Mutants of a nanobody modelled against a KTSC domain-containing protein

The target was the KTSC domain-containing protein from Lentilactobacillus senioris.

Target sequence: MKLGGTQMKLIAINALNKHLKSFWKRPNDQRITLLTFKKDRSLTVVGIENTITIIETGYRHQTYSELTIAEAKHQFKHSFATEFPRSHNVYFEQYKKN

Starting nanobody, numbered sequentially along the chain: QVQLVESGGGSVQAGGSLRLSCAASGYTSSNYTMAWFRQAPGKGDERVAVIDTDTGVTNYADSVKGRFTISQDNAKNTVYLQMNSLKPEDTALYYCASGLYFSRREDADNWGQGTQVTVSS

Computed backbone of the complex, before any changes:
């Protein structure tokens, strides 16, 4: 079964935190994309090999490359607070090979 | 349905450069990654570069980091591998592969036939 190209789902923050916890445990070869409800800002986290890349698109247009897991967790917290300051729900999409 | 065709291989002296192309046809607009693998004589497959075609995020094997650059031209459905400062140990059959996030050749959805790169001293 392939888990790619799925529709984005609107999820609550507590559900997002559960997905992120799982992602940080094994980030290789997957991507998470978040959008605000209006879909005008996004945060994307890509894990490839032993590095993580975070992409902000909204108030900031920054890419943070070659992050360790610890650096990525720290940066994600900052990036999420910046781009999703009033979000109670986010559109969520995850791409990975099972 | 997806077909991948490599081109740009050849022979070059050490220190030289080559640019490989991987043209995709039959591709739909789903999110995917494209990767360059190489197989040297008597060795297994090595993924040398990968790109997430939607986000532009790239990654490189340590053996080629700083010398090889993967890039894309989405208007042409083509991914490139710019190979600079080539060494004899870069001699291999280079082929592209596509799929959703994969690290091994056997996990990719599609493969090309490959293009030979030979680097002489």
């Amino acid at each position: 079964m392939k888990l790619g190209g799925t529709q984005m789902k609107l999820i609550a923050i507590n559900a997002l935190n559960k997905h992120l916890k799982s992602f940080w445990k094994r980030p290789n070869d997957q991507r998470i994309t978040l959008l605000t409800f209006k879909k005008d800002r996004s945060l994307t986290v890509v894990g490839i090999e032993n590095t993580i890349t975070i992409i902000e698109t909204g108030y900031r247009h920054q890419t943070y490359s070659e992050l360790t897991i610890a650096e990525a967790k720290h940066q994600f917290k900052h990036s999420f607070a910046t781009e999703f300051p009033r979000s109670h729900n986010v559109y969520f999409e995850q791409y990975k090979k099972n | 349905q997806v077909q991948l065709v490599e081109s740009g291989g050849g022979s070059v002296q050490a220190g030289g450069s080559l640019r490989l192309s991987c043209a995709a046809s039959g591709y739909t607009s789903s999110n995917y990654t494209m990767a360059w693998f190489r197989q040297a004589p008597g060795k297994g497959d090595e993924r040398v570069a990968v790109i997430d075609t939607d986000t532009g995020v790239t990654n490189y094997a340590d053996s080629v980091k700083g010398r090889f650059t993967i890039s894309q031209d989405n208007a042409k459905n083509t991914v490139y591998l710019q190979m600079n400062s080539l060494k004899p140990e870069d001699t291999a059959l280079y082929y592209c592969a596509s799929g959703l996030y994969f690290s091994r050749r056997e996990d990719a959805d599609n493969w090309g036939q490959g293009t030979q790169v030979t680097v002489s001293s």

All structures and outcomes described here were computed, and none was tested by experiment.

The first mutant, Y101E in CDR3, was predicted to be severely damaging relative to the starting design. Binder Y101 had lain against target D29, Q30, R31, V46, I48 and Y95, whereas the glutamate mutant could not be placed reliably on the target. Glutamate probably could not replace a broad aromatic surface, and its charge would have sat near D29 and two aliphatic side chains. The starting design remained the running best.

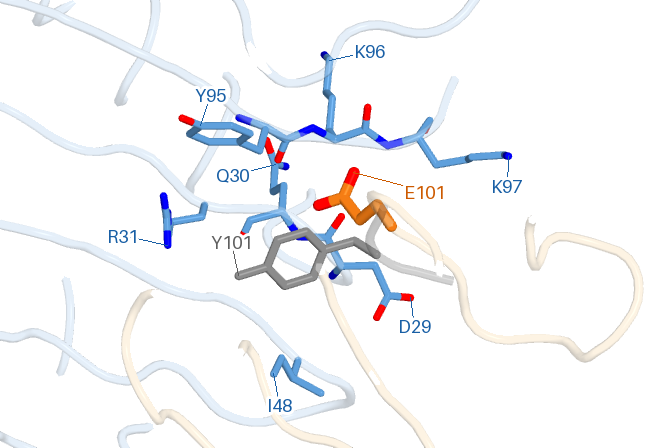
Y101E laid onto the earlier pose near target D29, R31, I48 and Y95, with the old side chain gray, the new one orange and target residues blue. The close-ups each come from a single predicted structure, whose polar contacts are dashed; some don't hold up in repeat predictions, and the text doesn't count them.

With N31L/D107L, the modelled interface deteriorated sharply. Binder N31 in CDR1 had rested on target Y95 and hydrogen-bonded to it, and D107 in CDR3 had formed a backbone hydrogen bond with target K97. No dependable pose emerged for the mutant. Leucine removed a polar side chain at each position, but the effects could not be separated, and neither mutation was kept.

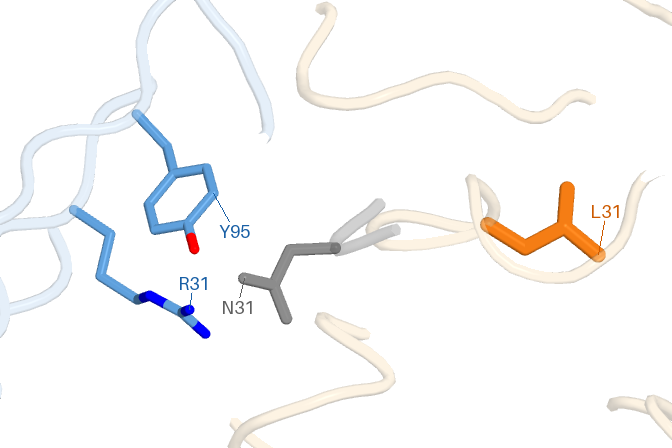
N31L laid onto the earlier pose, with target R31 and Y95.

Y32P/S103K was predicted to bind much better. In CDR1, Y32 had made no stable contact, whereas P32 lay against target Y95. In CDR3, S103 had only grazed target D29, and the longer, positive K103 formed a salt bridge with target E49. The pose shifted, so that binder N31 lost its hold on Y95, binder L100 settled against that ring, and binder D52 packed against target R31. Either mutation or the shift itself could have produced the gain, and the pair became the running best.

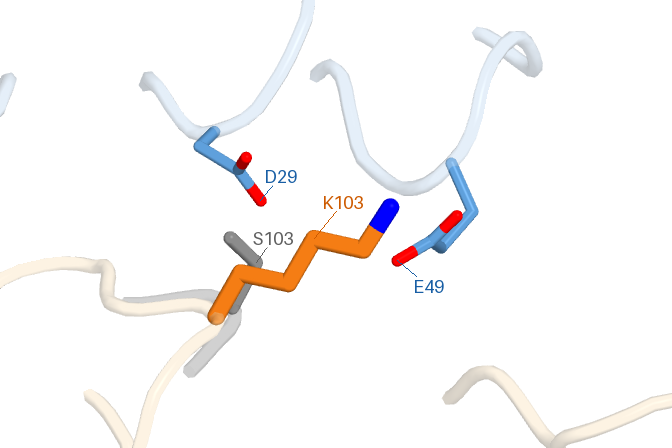
S103K with target D29 and E49.

D107F was predicted to be strongly deleterious. The phenylalanine lay against target K97, but the backbone hydrogen bond made at this position disappeared, and binder Y101 lost contact with target V46. A bulky ring apparently made a poor substitute for a small acidic residue beside a lysine, and it may have disturbed the way CDR3 sat on the target. D107 was retained.

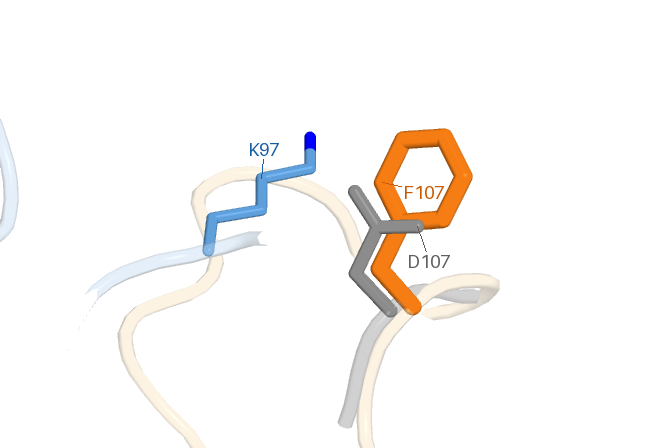
D107F with target K97.

The modelled interface deteriorated greatly with S29E/D54S. Binder position 29 made no lasting contact as either serine or glutamate. In CDR2, D54 had packed against target R31 and formed a salt bridge with it, whereas the short, neutral serine hardly reached the arginine. Packing of binder D52 on R31 and of binder Y101 on target V46 was also lost. The missing charge pair was the likelier cause, although D54S was not examined alone. Both mutations were discarded.

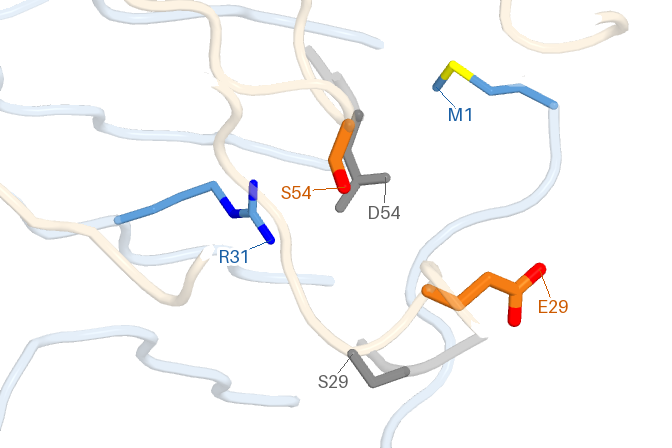
D54S and S29E with target M1 and R31.

Y27L, in CDR1, was predicted to be neutral. Neither the tyrosine nor the leucine engaged the target consistently, which probably explained why exchanging an aromatic side chain for an aliphatic one mattered so little. The running best was unchanged.

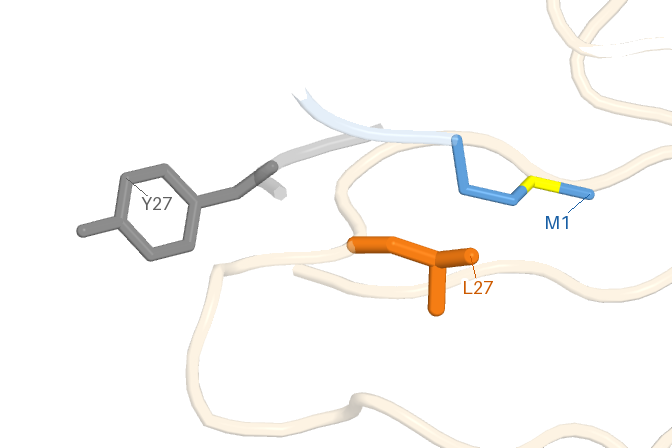
Y27L near target M1, with the old binder laid onto the new pose.

Y101F was predicted to bind far worse. The tyrosine had spanned the target surface from D29, Q30 and R31 to V46, I48 and Y95, and with phenylalanine the pose became uncertain. Only the hydroxyl had been removed, which suggested that this partly polar site required more than a ring. No hydrogen bond from that hydroxyl had been identified, however, so the contacts did not account for the size of the effect. The tyrosine was kept.

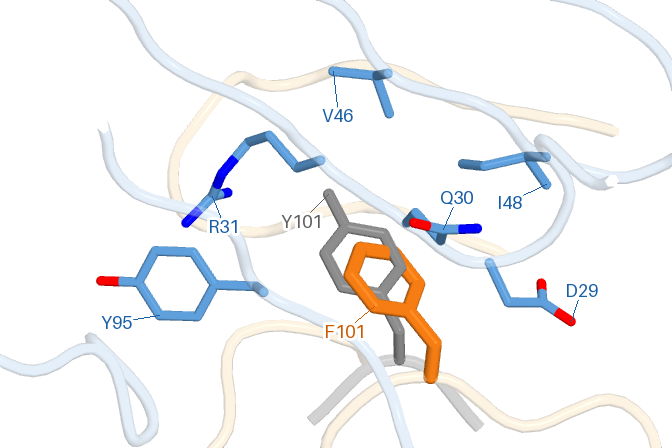
Y101F with target D29, Q30, R31, V46, I48 and Y95.

Y101K/D109W was predicted to be highly damaging. Binder D109 in CDR3 had had no regular partner on the target, while Y101 had the extensive packing already described. The mutant yielded no credible pose. Lysine lacked the flat ring and would have brought a positive charge near target R31. The earlier results at position 101 pointed to this mutation, although the added tryptophan may have contributed. Neither was carried forward.

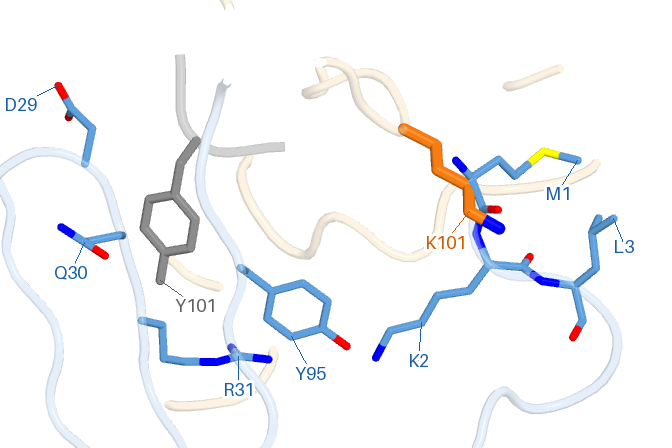
Y101K laid onto the earlier pose, with target residues including D29, Q30, R31 and Y95.

The modelled interface improved with N59Y in CDR2. Like the asparagine, the tyrosine lay against target I48 and E49, and its ring presumably covered the isoleucine and the aliphatic part of the glutamate more fully. Binder K103 gave up its salt bridge with E49 and instead rested against target N28 and D29, while binder D52 no longer packed on target R31. The K103 salt bridge was thus dispensable in this setting. Y32P/N59Y/S103K became the running best.

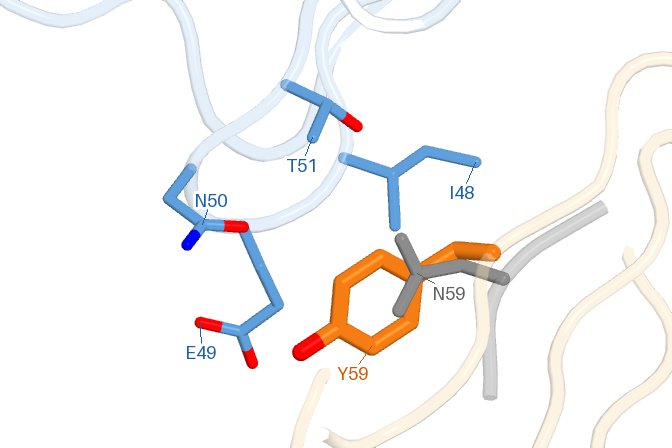
N59Y with target I48, E49, N50 and T51.

Y59K/L100E was predicted to bind much worse. Binder K59 preserved the packing on target I48 and E49 and added a hydrogen bond to target T51 and a salt bridge with target E66. In CDR3, however, L100 had lain against target Y95, and E100 only brushed Y95 and K96. Binder K103 also left target N28 and D29. The new polar contacts seemingly did not compensate for replacing two largely nonpolar side chains with charged ones. The share of each mutation was unresolved, and both were dropped.

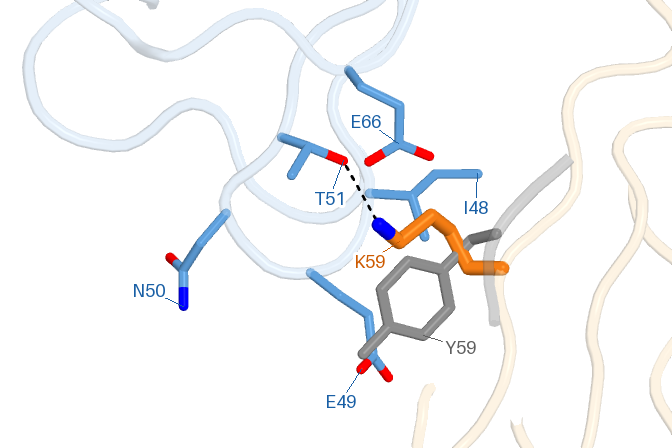
Y59K with target I48, E49, N50, T51 and E66.

D52N/T55V, both in CDR2, was predicted to be markedly deleterious. Binder D52 had formed a salt bridge with target R31, but the neutral asparagine scarcely contacted it. The nanobody adopted a different pose, in which position 55 had moved from target I55 to target L35 and S42. Both mutations nearly preserved side-chain shape, suggesting that the lost charge, the lost hydroxyl or both had helped to fix the original orientation. The running best stood.

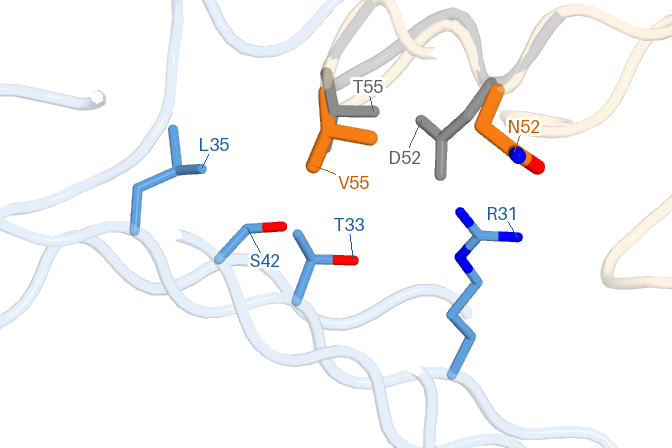
T55V and D52N with target R31, T33, L35 and S42, the old binder laid onto the new pose.

With T53V/Y101T, the modelled interface deteriorated severely. Binder T53 in CDR2 had lain against target M1, and binder Y101 had covered the patch around target R31, I48 and Y95. No well-defined complex was obtained. Threonine retained a hydroxyl at position 101 but was probably far too short to fill the space left by tyrosine. The effect of T53V alone remained unknown, and the pair was not retained.

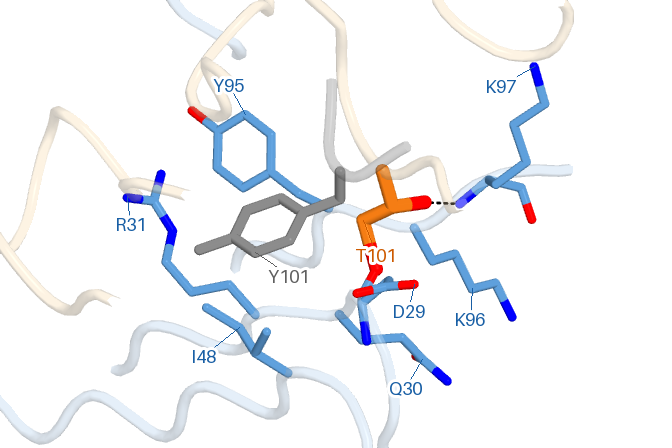
Y101T with target residues including D29, Q30, R31, I48 and Y95.

V50L, in CDR2, was predicted to bind far worse. The valine had packed against target I48, yet the larger leucine made only marginal contact with it. Binder R47, in the framework, lost its salt bridge with target D29, and binder K103 moved from target N28 and D29 back to a salt bridge with E49. The site apparently suited a compact, beta-branched side chain, with extra length unsettling the neighbouring contacts. V50 was kept.

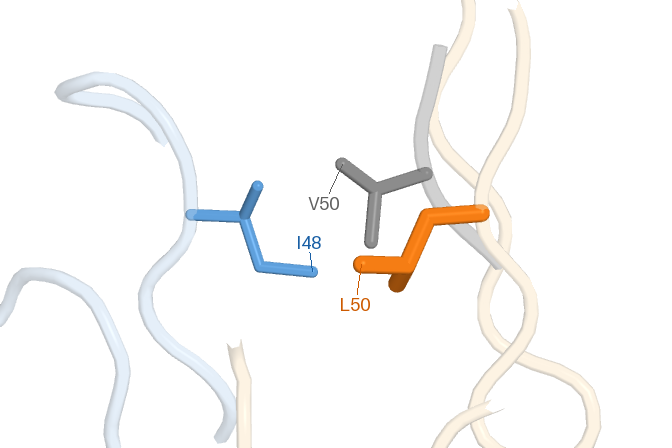
V50L with target I48.

S30Q/P32A, in CDR1, was predicted to be tolerated, with essentially no change. Binder position 30 stayed clear of the target as either residue, and alanine lost the contact that P32 had made with target Y95. That contact therefore seemed to contribute little in this background. It remained possible that any earlier benefit at position 32 had come from removing the tyrosine. The running best kept S30 and P32.

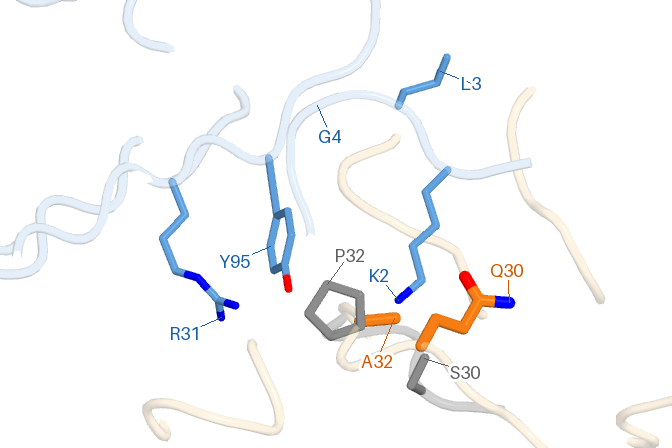
S30Q and P32A with target K2, L3, G4, R31 and Y95.

The modelled interface deteriorated drastically with V57L in CDR2. The valine had sat against V46 and T53 on the target's strands, and the leucine mutant had no trustworthy pose. Because both side chains were hydrophobic, the difference probably lay in shape, with leucine branching farther from the backbone and fitting this surface less well. The mutation was set aside.

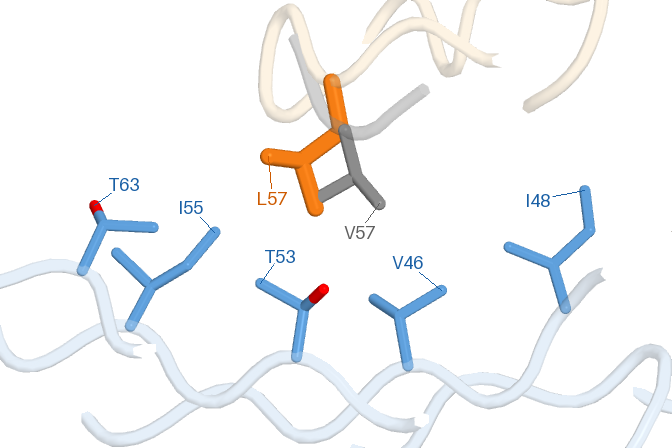
V57L with target V46, I48, T53, I55 and T63.

L100F was predicted to be deleterious. The phenylalanine maintained the leucine's contact with target Y95 and also reached target K96, but binder K103 lost contact with target N28. The larger, rigid ring may have displaced CDR3 enough to cost more than the added contact supplied. The running best was unchanged.

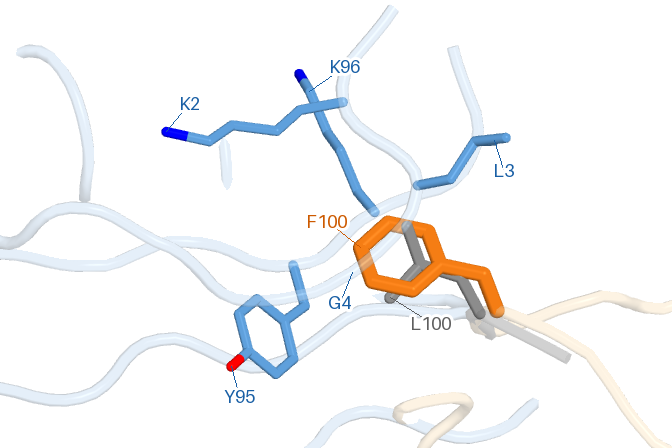
L100F with target residues including Y95 and K96.

V57F was predicted to bind worse. The ring kept the contacts with target V46 and T53 and extended to target I48, which binder R47 now also touched, while binder K103 regained its salt bridge with target E49. Packing was lost, however, between binder T55 and target I55, binder Y101 and target Y95, and binder K103 and target N28. Extra bulk at position 57 apparently disturbed the surrounding fit, although size alone did not explain why phenylalanine fared less badly than leucine. V57 was retained.

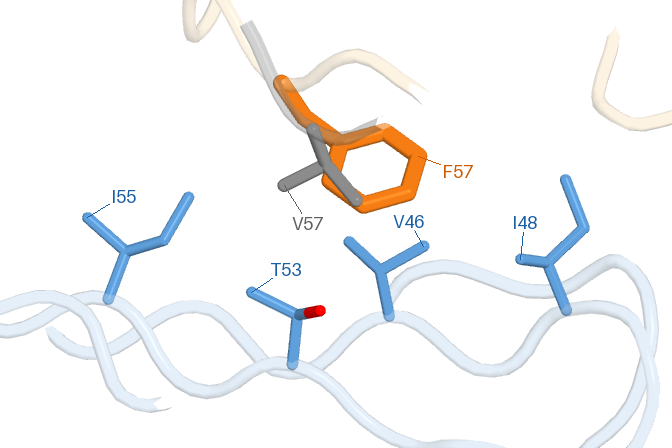
V57F with target V46, I48, T53 and I55.

Y101F, now made in the background containing Y59, was predicted to be damaging, though less so than before. This time a pose was obtained, in which F101 lay against target D29, Q30, R31 and Y95 but no longer reached V46 or I48. The hydroxyl may have helped to seat the ring across the whole patch, and Y59 may have cushioned its loss. Y101 stayed in the running best.

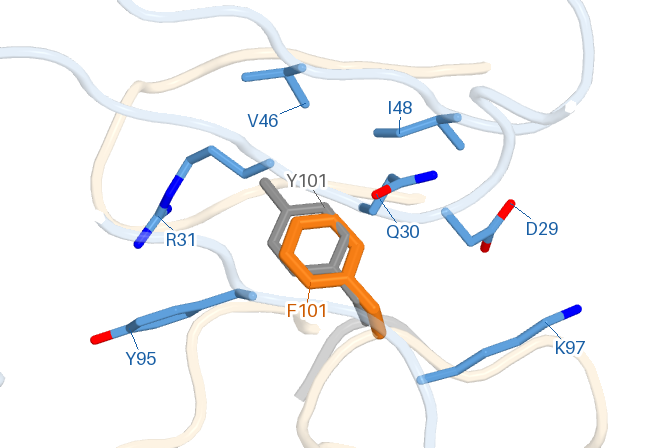
Y101F with target D29, Q30, R31, V46, I48, Y95 and K97.

L100I was predicted to be advantageous. The isoleucine packed against target Y95 just as the leucine had, so the contacts offered no clear explanation. Its beta branch may have steadied CDR3 or matched the tyrosine ring more closely while preserving size and hydrophobicity. The mutation was carried into the running best.

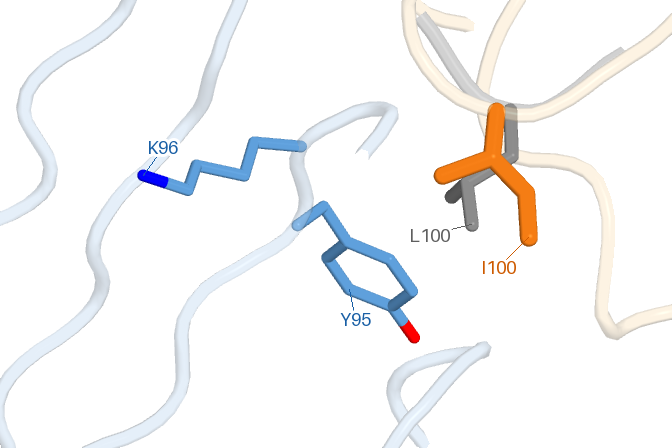
L100I with target Y95 and K96.

The best design overall was Y32P/N59Y/L100I/S103K, which had a confidently modelled interface and was predicted to bind far better than the starting nanobody.

Final sequence: QVQLVESGGGSVQAGGSLRLSCAASGYTSSNPTMAWFRQAPGKGDERVAVIDTDTGVTYYADSVKGRFTISQDNAKNTVYLQMNSLKPEDTALYYCASGIYFKRREDADNWGQGTQVTVSS

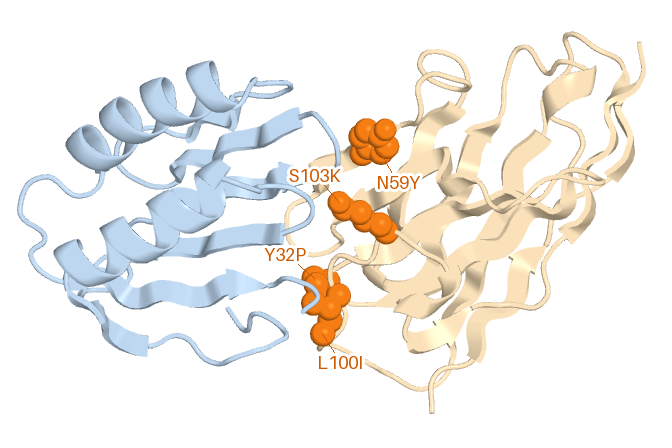
The final complex, with the target pale blue, the binder pale orange and side chains that differ from the start as orange spheres.

The predictions favored a binder built around tyrosine at position 101, lying across target D29, Q30, R31, V46, I48 and Y95. Every mutant that replaced it fared worse, even with phenylalanine. They also favored aspartates at binder positions 52 and 54 to pair with target R31, although each was removed only alongside another mutation. Around this centre, the preferred binder residues were valine at 50 near target I48, valine at 57 against target V46 and T53, tyrosine at 59 over target I48 and E49, and isoleucine at 100 against target Y95.

At the edges of the final model, binder R47 paired with target D29 and E49, binder K65 with target E66, and binder D109 with target K97, which also retained its backbone hydrogen bond with binder D107. Binder K103 lay against target N28 and D29 and hydrogen-bonded to the N28 backbone. Binder positions 27, 30 and 32 tolerated the mutations tried in the improved backgrounds.

The predictions disfavored enlarging the valines at 50 and 57, placing phenylalanine at 100 or hydrophobic residues at 107, and neutralizing the aspartates facing target R31. Added contacts, even salt bridges, did not suffice when existing packing was disturbed. Overall, they favored closely fitting aromatic and beta-branched side chains on the target's strands, flanked by complementary charges.